# Mutating a minibinder against a GntR-type protein from Sporomusaceae

The target is an HTH GntR-type domain-containing protein from Sporomusaceae, one of a family of bacterial transcription regulators. The site is mostly helical and spans the N-terminal helix-turn-helix region and the helices of the C-terminal region. The binder has 64 residues and three helices.

Target sequence: MSEVVSSAGKTSLSDLAHNTLKNMLLNLELRPGSPITEIQLMETLGMSRTPIRQALHRLEQEGFVNLTPRKGWFVADISLRDIQEIFVVREALEGIAARLAAESITDDVLRELNEYMVRVSSATAPDGQEAVDPGDILHDQIFAAVDNKQMNRVLGLYGDHLRRFHIMAIRLPGRALLSYQEHCEILQALTKRDGEGAEQAMRNHIRSSKRSLFEAIVNERVVW

Starting binder: MSEKDKKDLKKLLKRIEFVIKLYLKNEKYSSYYSSYSGSGFNFDDAIALIIHLIIQYLKKQSKQ

Modelled complex:
């Protein structure tokens, strides 16, 4: 196996394969439940079988793929029960984080967030079907302002899955616009230093995200 | 250029195109929950993979 030299340092081929494959999974280039063809990955990435297999085993430990006896590697299915359970934890944790952030988030950060939301409102996705997604910057800044290592650790357990769930949800027409409006409501509560209002707005946002995710999953299955 | 050389070059270019498209998709979502995930496919990863693909192409050419 060889290492690839970059300006940031050395990255092993298995690390590069892992990061590339994970990105393909998170962006739905490799869809849940579908088979993974090692030979096709070797050809696409220009790598031997060893780094590809090392990456797949790491992804299995992370819950993204499964080795099925006699059938090979598959992208892990998305469990609707797991989504429901994760979103309960998410609602409670992110809701309380928003309440705490109303006290600790700085005025400078609030100004930056308001400027960002203005830029999002003025942008349109190139294909016209997807409004520009506000993304996770508000969520990141809330958790940074709270600076609670245990909260960060708990969300870290789900972080990659939450990113994939977000990407799936915004495929539903209108979701990005709703998310933008929901983020504005949270930001307004933070700006007023209204902890209870910030918590409630965040809880509403998480519940709305879950409904959009379930609807997107159902629509994808029906349209196929 | 031989037909084999043209085919090998087209394969390299398709692989590079794939990497660039993958990076551009990831950049759209690169900040989403990035504080909580262990890794993402960033610019350095894209460059490293492109360099790797070019090196593999050149090794194949030197064996001819």
């Amino acid at each position: 196996m060889s290492e690839v030299v970059s300006s940031a340092g050395k990255t092993s081929l298995s690390d590069l394969a892992h990061n590339t494959l994970k990105n393909m999974l998170l962006n739905l280039e490799l869809r849940p439940g579908s088979p993974i063809t090692e030979i096709q990955l070797m050809e696409t990435l220009g790598m031997s079988r060893t780094p590809i297999r090392q990456a797949l085993h790491r992804l299995e430990q992370e819950g993204f793929v499964n080795l099925t006896p006699r059938k090979g590697w598959f992208v892990a299915d998305i469990s609707l029960r797991d989504i429901q359970e994760i979103f309960v934890v998410r609602e409670a944790l992110e809701g309380i984080a928003a309440r705490l952030a109303a006290e600790s988030i700085t005025d400078d950060v609030l100004r930056e967030l308001n400027e960002y939301m203005v830029r999002v409102s003025s942008a349109t996705a190139p294909d016209g079907q997807e409004a520009v997604d506000p993304g996770d910057i508000l969520h990141d800044q809330i958790f940074a302002a709270v600076d609670n290592k245990q909260m960060n650790r708990v969300l870290g357990l789900y972080g990659d899955h939450l990113r994939r769930f977000h990407i799936m949800a915004i495929r539903l027409p209108g979701r990005a616009l709703l998310s933008y409006q929901e983020h504005c409501e949270i930001l307004q509560a933070l700006t007023k230093r209204d902890g209870e209002g910030a918590e409630q707005a965040m809880r509403n946002h998480i519940r709305s995200s879950k409904r959009s995710l379930f609807e997107a999953i159902v629509n994808e299955r029906v349209v196929w | 250029m031989s037909e084999k050389d043209k085919k090998d070059l087209k394969k390299l270019l398709k692989r590079i195109e794939f990497v660039i498209k993958l990076y551009l998709k990831n950049e759209k979502y690169s900040s989403y929950y990035s504080s909580y995930s262990g890794s993402g496919f960033n610019f350095d990863d894209a460059i490293a993979l492109i360099i790797h693909l070019i090196i593999q192409y050149l090794k194949k050419q030197s064996k001819q």

All structures and binding outcomes here are computational predictions, with no experiments behind them. Mutations are always in the binder, and each variant is built from and compared with the working design, the best one up to that point.

## 1. F18Y and S37P

F18Y in helix 1 and S37P in helix 2 are together predicted to be deleterious. Binder F18 lies against target M24 and T44. Tyrosine keeps T44 and hydrogen-bonds to target E29, but gives up the nonpolar contact with M24. Binder S37 hydrogen-bonds to target D160, whereas proline makes no lasting contact and tends to disrupt helices. Either change could be responsible, and the starting binder remains the working design.

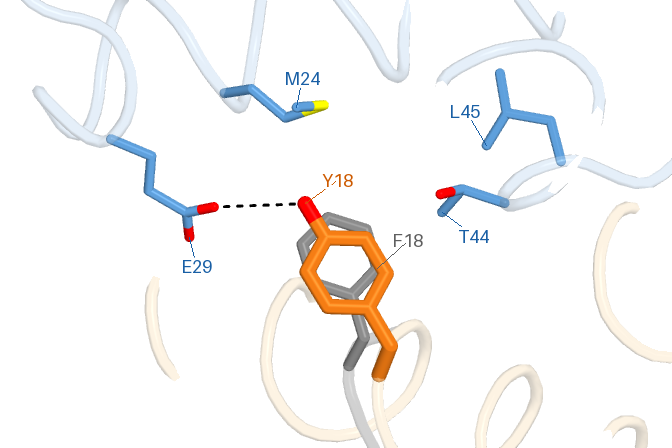
F18Y near target M24, E29, T44 and L45, with the old side chain in gray, the new one in orange and target residues in blue. Only one of the repeated predictions is pictured each time, with dashes for its possible hydrogen bonds; the text counts only contacts that most of the models share.

## 2. R15N and N26T

With R15N and N26T, both in helix 1, the binder is predicted to bind more tightly. Binder N15 preserves the arginine's hydrogen bond to the backbone of target E43, and rests against target T44 instead of E43. Binder T26 trades hydrogen bonds with target N23 and R163 for one with target N27. Compact polar side chains may fit this surface well, although the contacts show no obvious net gain. Both mutations enter the working design.

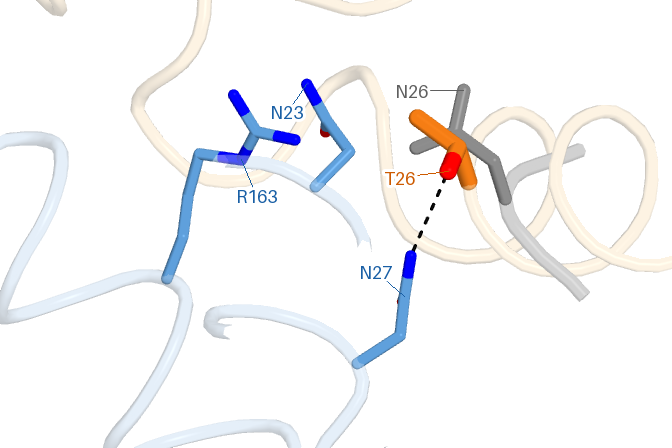
N26T with target N23, N27 and R163.

## 3. S39R and D45H

Combining S39R in the loop after helix 2 with D45H in helix 3 is expected to reduce affinity. Binder S39 only grazes target D160 and R163, and arginine does no more than brush target N23. Binder H45 keeps the aspartate's contact with target L16 and hydrogen bond to target N19. Elsewhere, the backbone of binder Y33 loses its hydrogen bond to target D136. The mutated side chains themselves explain little, and neither is kept.

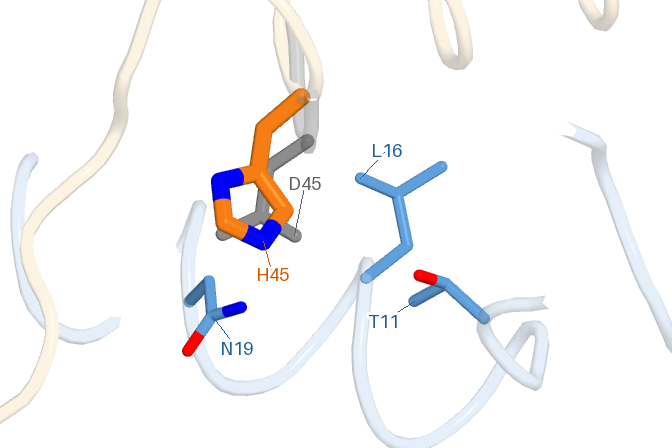
D45H beside target T11, L16 and N19.

## 4. K21R and S35R

The modelled interaction gets stronger with K21R in helix 1 and S35R in helix 2. Neither original residue has a persistent contact with the target. Binder R21 now forms a salt bridge with target E29, and binder R35 forms another with target D140. Binder Y32 also settles against target D140 and F143 while leaving G135 and H166.

Arginine's long reach and broad guanidinium group suit exposed carboxylates, so the salt bridges are a plausible source of the gain. Their separate contributions are unknown. Both arginines are carried forward.

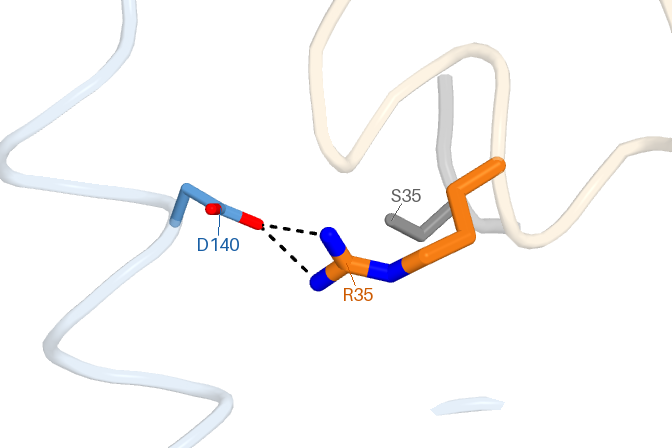
S35R and target D140.

## 5. K11Q and K25T

Replacing two helix 1 lysines, through K11Q and K25T, is predicted to be beneficial. Binder Q11 rests on target E43, which the lysine scarcely reaches. Binder T25 stays against target N27 but gives up the lysine's hydrogen bond to that backbone and its salt bridge with target E29. Meanwhile, binder N15 gains a hydrogen bond to the backbone of target T44, and binder F18 reaches target T20.

Helix 1 may seat better as a whole, and with binder R21 available to pair with target E29, the lysine's charge may be dispensable. Both mutations join the working design.

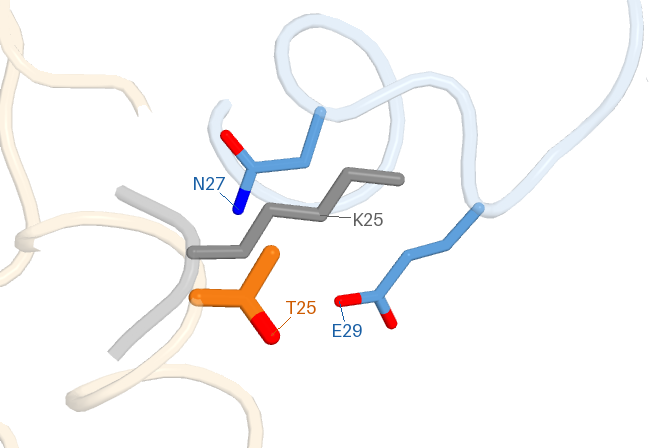
K25T next to target N27 and E29.

## 6. Y33A and L53N

Y33A in helix 2, paired with L53N in helix 3, is predicted to be neutral. Binder Y33 hydrogen-bonds to target R90 and lies against G159, L162 and H166, while alanine touches only target L155 and G159. Neighboring binder Y32 picks up target E94 and L162, perhaps compensating for the missing ring, though it loses its hydrogen bond to target H139. Binder N53 exchanges the leucine's packing against target L45 for a hydrogen bond to that residue's backbone. The working design is unchanged.

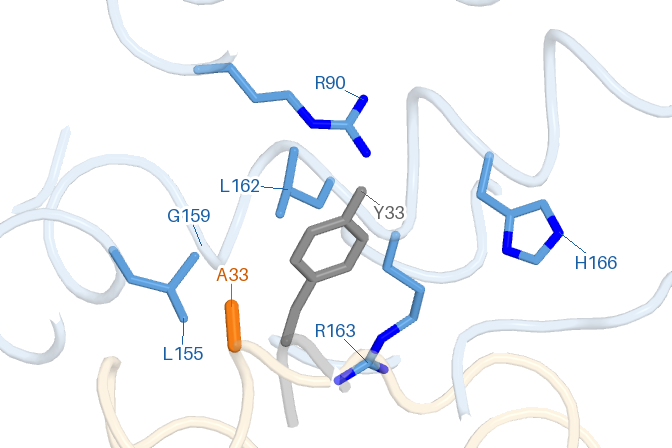
Y33A among target R90, L155, G159, L162, R163 and H166.

## 7. Y32L and A48L

Introducing Y32L in helix 2 and A48L in helix 3 is expected to reduce affinity sharply. Binder Y32 hydrogen-bonds to target E94 and H139 and nestles against H139, D140, F143 and L155. Leucine has neither the flat ring nor the hydroxyl, and is left with a backbone-to-backbone hydrogen bond to target D136 as the binder shifts position. Binder residue 48 makes only glancing contact near target L16, before and after. Losing the tyrosine is the likelier cause, though it is not tested alone. Both mutations are dropped.

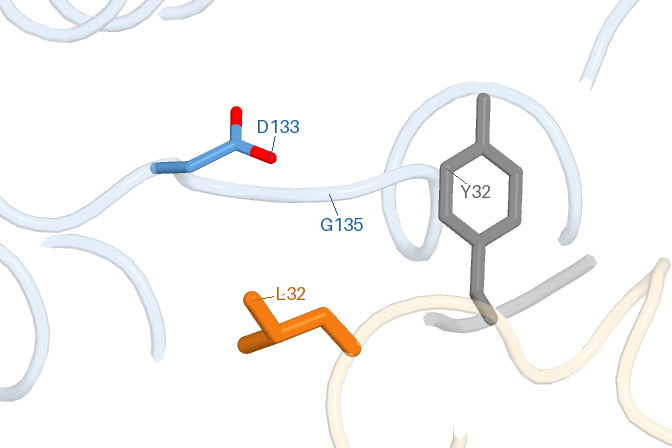
Y32L near target D133 and G135, with the old binder overlaid on the new pose.

## 8. S30A and G40L

The variant with S30A and G40L, in the loops flanking helix 2, is predicted to bind more weakly. Binder S30 has only a marginal contact with target D136, and alanine has no steady partner. The backbone of binder G40 hydrogen-bonds to target N23, but leucine loses that bond and just skims target N23 and R163. Binder Y32 also loses its hydrogen bonds to target E94 and H139. Glycine may permit a loop shape that holds helix 2 in place. The working design stays as it is.

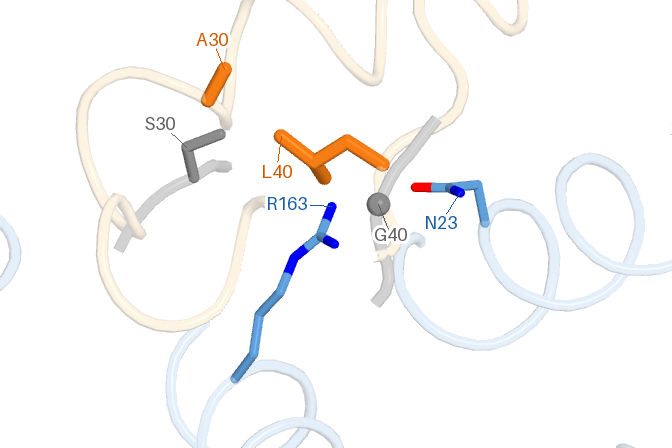
G40L and S30A, shown with target N23 and R163.

## 9. E17R and Y33A

E17R in helix 1 together with Y33A leaves predicted affinity about the same. Binder residue 17 does not engage the target with either charge. Binder A33 again touches target L155 and G159, giving up the tyrosine's hydrogen bond to target R90 and its contacts with L162 and H166. Binder Y29 gains contact with target R163 and I170. Taken with variant 6, this suggests that the ring at binder position 33 is dispensable despite its extensive contacts. Neither mutation is adopted.

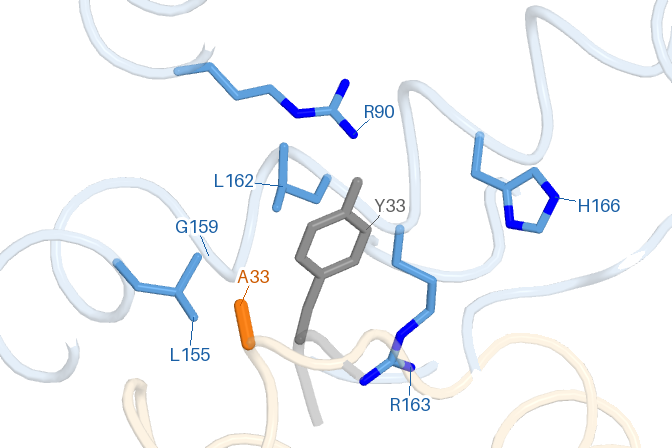
Y33A with target R90, L155, G159, L162, R163 and H166.

## 10. S31H and Y33L

The modelled interaction gets much weaker with S31H, just before helix 2, and Y33L. Binder S31 grazes target D136, while histidine brushes target Y116 and D133. Binder L33 exchanges the tyrosine's partners for target R163. The whole binder moves, its Y32 loses the hydrogen bonds to target E94 and H139, and its R35 ends up near the like charge of target R90.

Since alanine is tolerated at position 33, the missing ring alone is an unlikely explanation. Leucine's branched shape, the bulkier residue 31, or both may displace the helix. The variant is set aside.

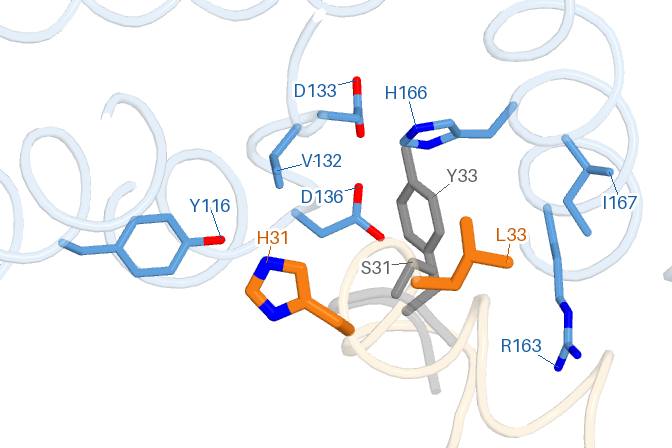
Y33L and S31H amid target Y116, D133, D136, R163 and H166, with the old binder overlaid on the new pose.

## 11. D45I and Q56W

D45I and Q56W, both in helix 3, are predicted to be neutral as a pair. Binder I45 packs against target N19, and binder W56 against target G46, where the original residues only just make contact. However, binder N15 loses its hydrogen bond to the backbone of target T44, and binder S37 leaves target G159. The added hydrophobic surface meets a polar residue and a glycine, which may offer little in return. The working design keeps D45 and Q56.

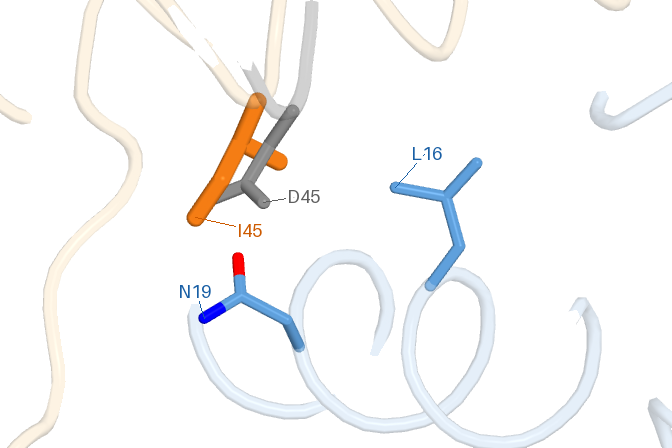
D45I alongside target L16 and N19.

## 12. S30G and R35Y

S30G in the loop before helix 2 and R35Y within that helix are predicted to be deleterious together. Binder G30 makes only a faint contact with target R163, in place of the serine's equally faint one with target D136. Uncharged binder Y35 cannot maintain the salt bridge with target D140 and finds no other stable partner. Binder Y32 also loses its hydrogen bond to target H139. The result agrees with variant 4 in favoring arginine at position 35, although a looser loop could contribute. Neither change is retained.

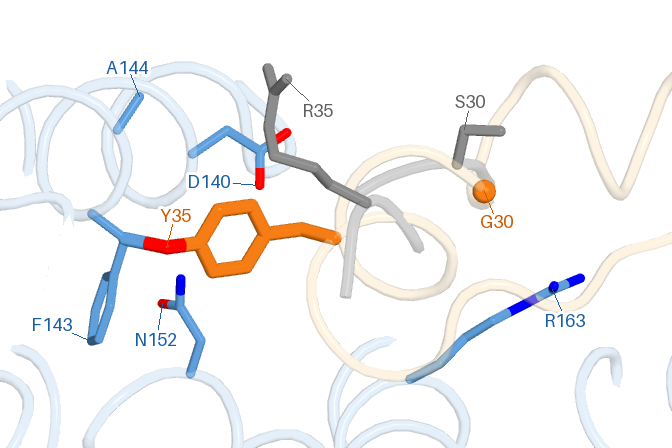
R35Y and S30G with target D140, F143, A144, N152 and R163.

## 13. Q11K and Y33W

With Q11K and Y33W, the binder is predicted to bind more weakly. Restoring lysine at binder position 11 removes the contact with target E43. The helix 1 contacts gained in variant 5 go too, namely binder N15 with the backbone of target T44 and binder F18 with target T20. Binder W33 lies against target E94, L155 and L162 but does not hydrogen-bond to target R90. Binder Y32 loses target L155, so the larger ring may be crowding its neighbor. Either mutation could account for the loss, and both are discarded.

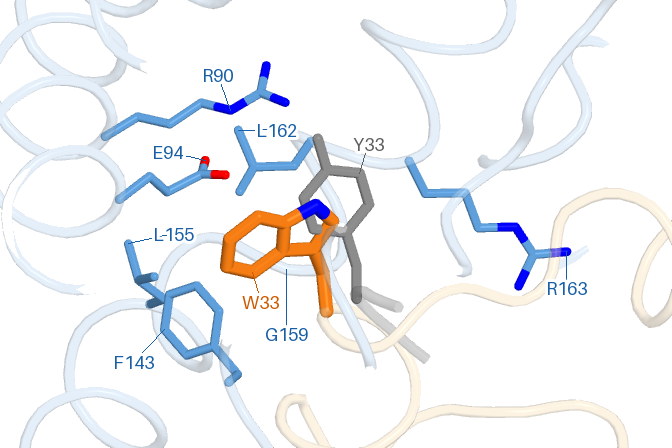
Y33W among target R90, E94, F143, L155, G159, L162 and R163.

## 14. F18R and S31R

The pair F18R and S31R is expected to reduce affinity. Binder F18 covers target T20, M24 and T44. Arginine touches and hydrogen-bonds to T44 but abandons the other two, and binder N15 loses its bond to the backbone of target T44. Binder R31 comes near target D140 without forming a salt bridge. As in variant 1, a more polar residue 18 gains a hydrogen bond while losing target M24, which suggests that this patch prefers a nonpolar ring. The working design is unaltered.

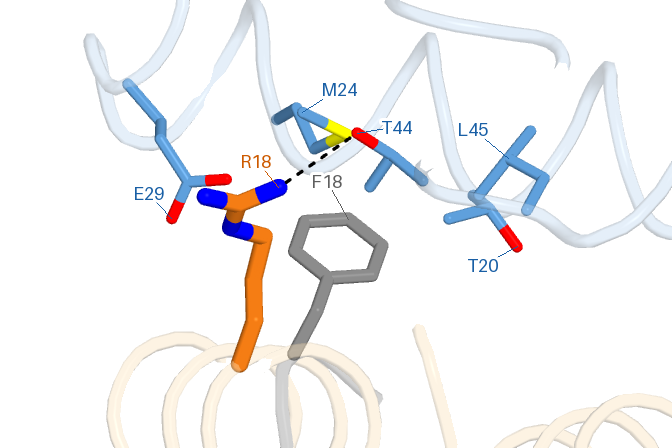
F18R with target T20, M24, E29, T44 and L45.

## 15. G40I and L53N

The modelled interaction gets weaker with G40I and L53N. Like leucine in variant 8, isoleucine at binder position 40 loses the backbone hydrogen bond to target N23, and binder Y32 again loses its bonds to target E94 and H139. Binder N53 once more swaps packing on target L45 for a hydrogen bond to its backbone. Because L53N is tolerated in variant 6, replacing the glycine is the more probable cause. Neither mutation is carried forward.

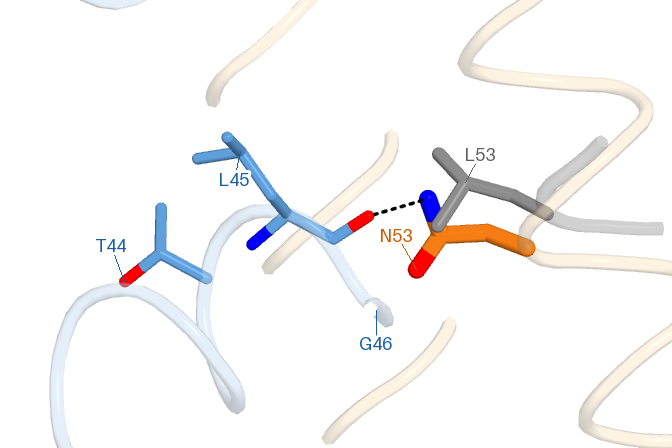
L53N near target T44, L45 and G46.

## The final design

The best design overall is variant 5, which carries K11Q, R15N, K21R, K25T, N26T and S35R. It is predicted to bind much more tightly than the starting binder, and its interface is modelled with confidence.

Final binder: MSEKDKKDLKQLLKNIEFVIRLYLTTEKYSSYYSRYSGSGFNFDDAIALIIHLIIQYLKKQSKQ

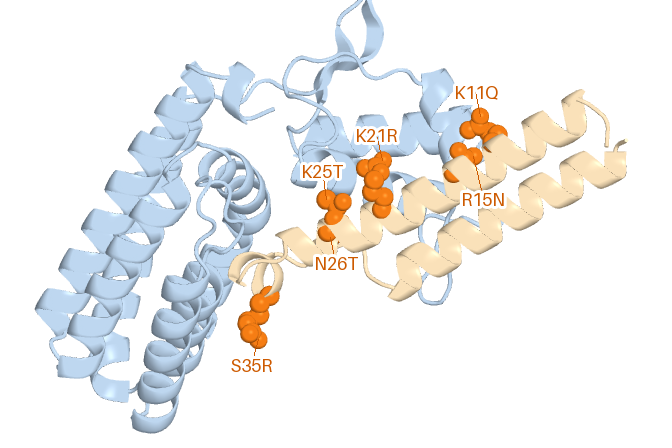
The final complex, with the target in pale blue, the binder in pale orange and side chains that differ from the start as orange spheres.

## What this target wants from a binder

These preferences are inferred from paired mutations. In helix 1, the predictions favor a nonpolar ring at binder position 18 against target T20, M24 and T44. Around it, they favor uncharged polar residues: binder Q11 and N15 facing target E43 and T44, and binder T25 and T26 facing target N27. Arginine is favored where it can form a salt bridge, at binder position 21 with target E29 and at position 35 with target D140.

In helix 2, binder Y32 appears to be the anchor, with its ring against target F143 and L155 and hydrogen bonds to target E94 and H139. Binder position 33 accepts tyrosine or alanine. Binder S37 supplies a hydrogen bond to target D160, and binder G40 a backbone one to target N23. In helix 3, binder L49 lies on target L16 and binder H52 on target L13, G46 and M47, though neither is tested by mutation.

The predictions argue against replacing binder Y32 with leucine, making position 18 more polar, or putting bulky side chains at loop positions 31 and 40. Variants with leucine or tryptophan at 33, proline at 37 or a replacement for S30 are also predicted to bind more weakly, though their partner mutations may be responsible. Extra hydrophobic bulk at binder positions 45 and 56 brings no predicted benefit.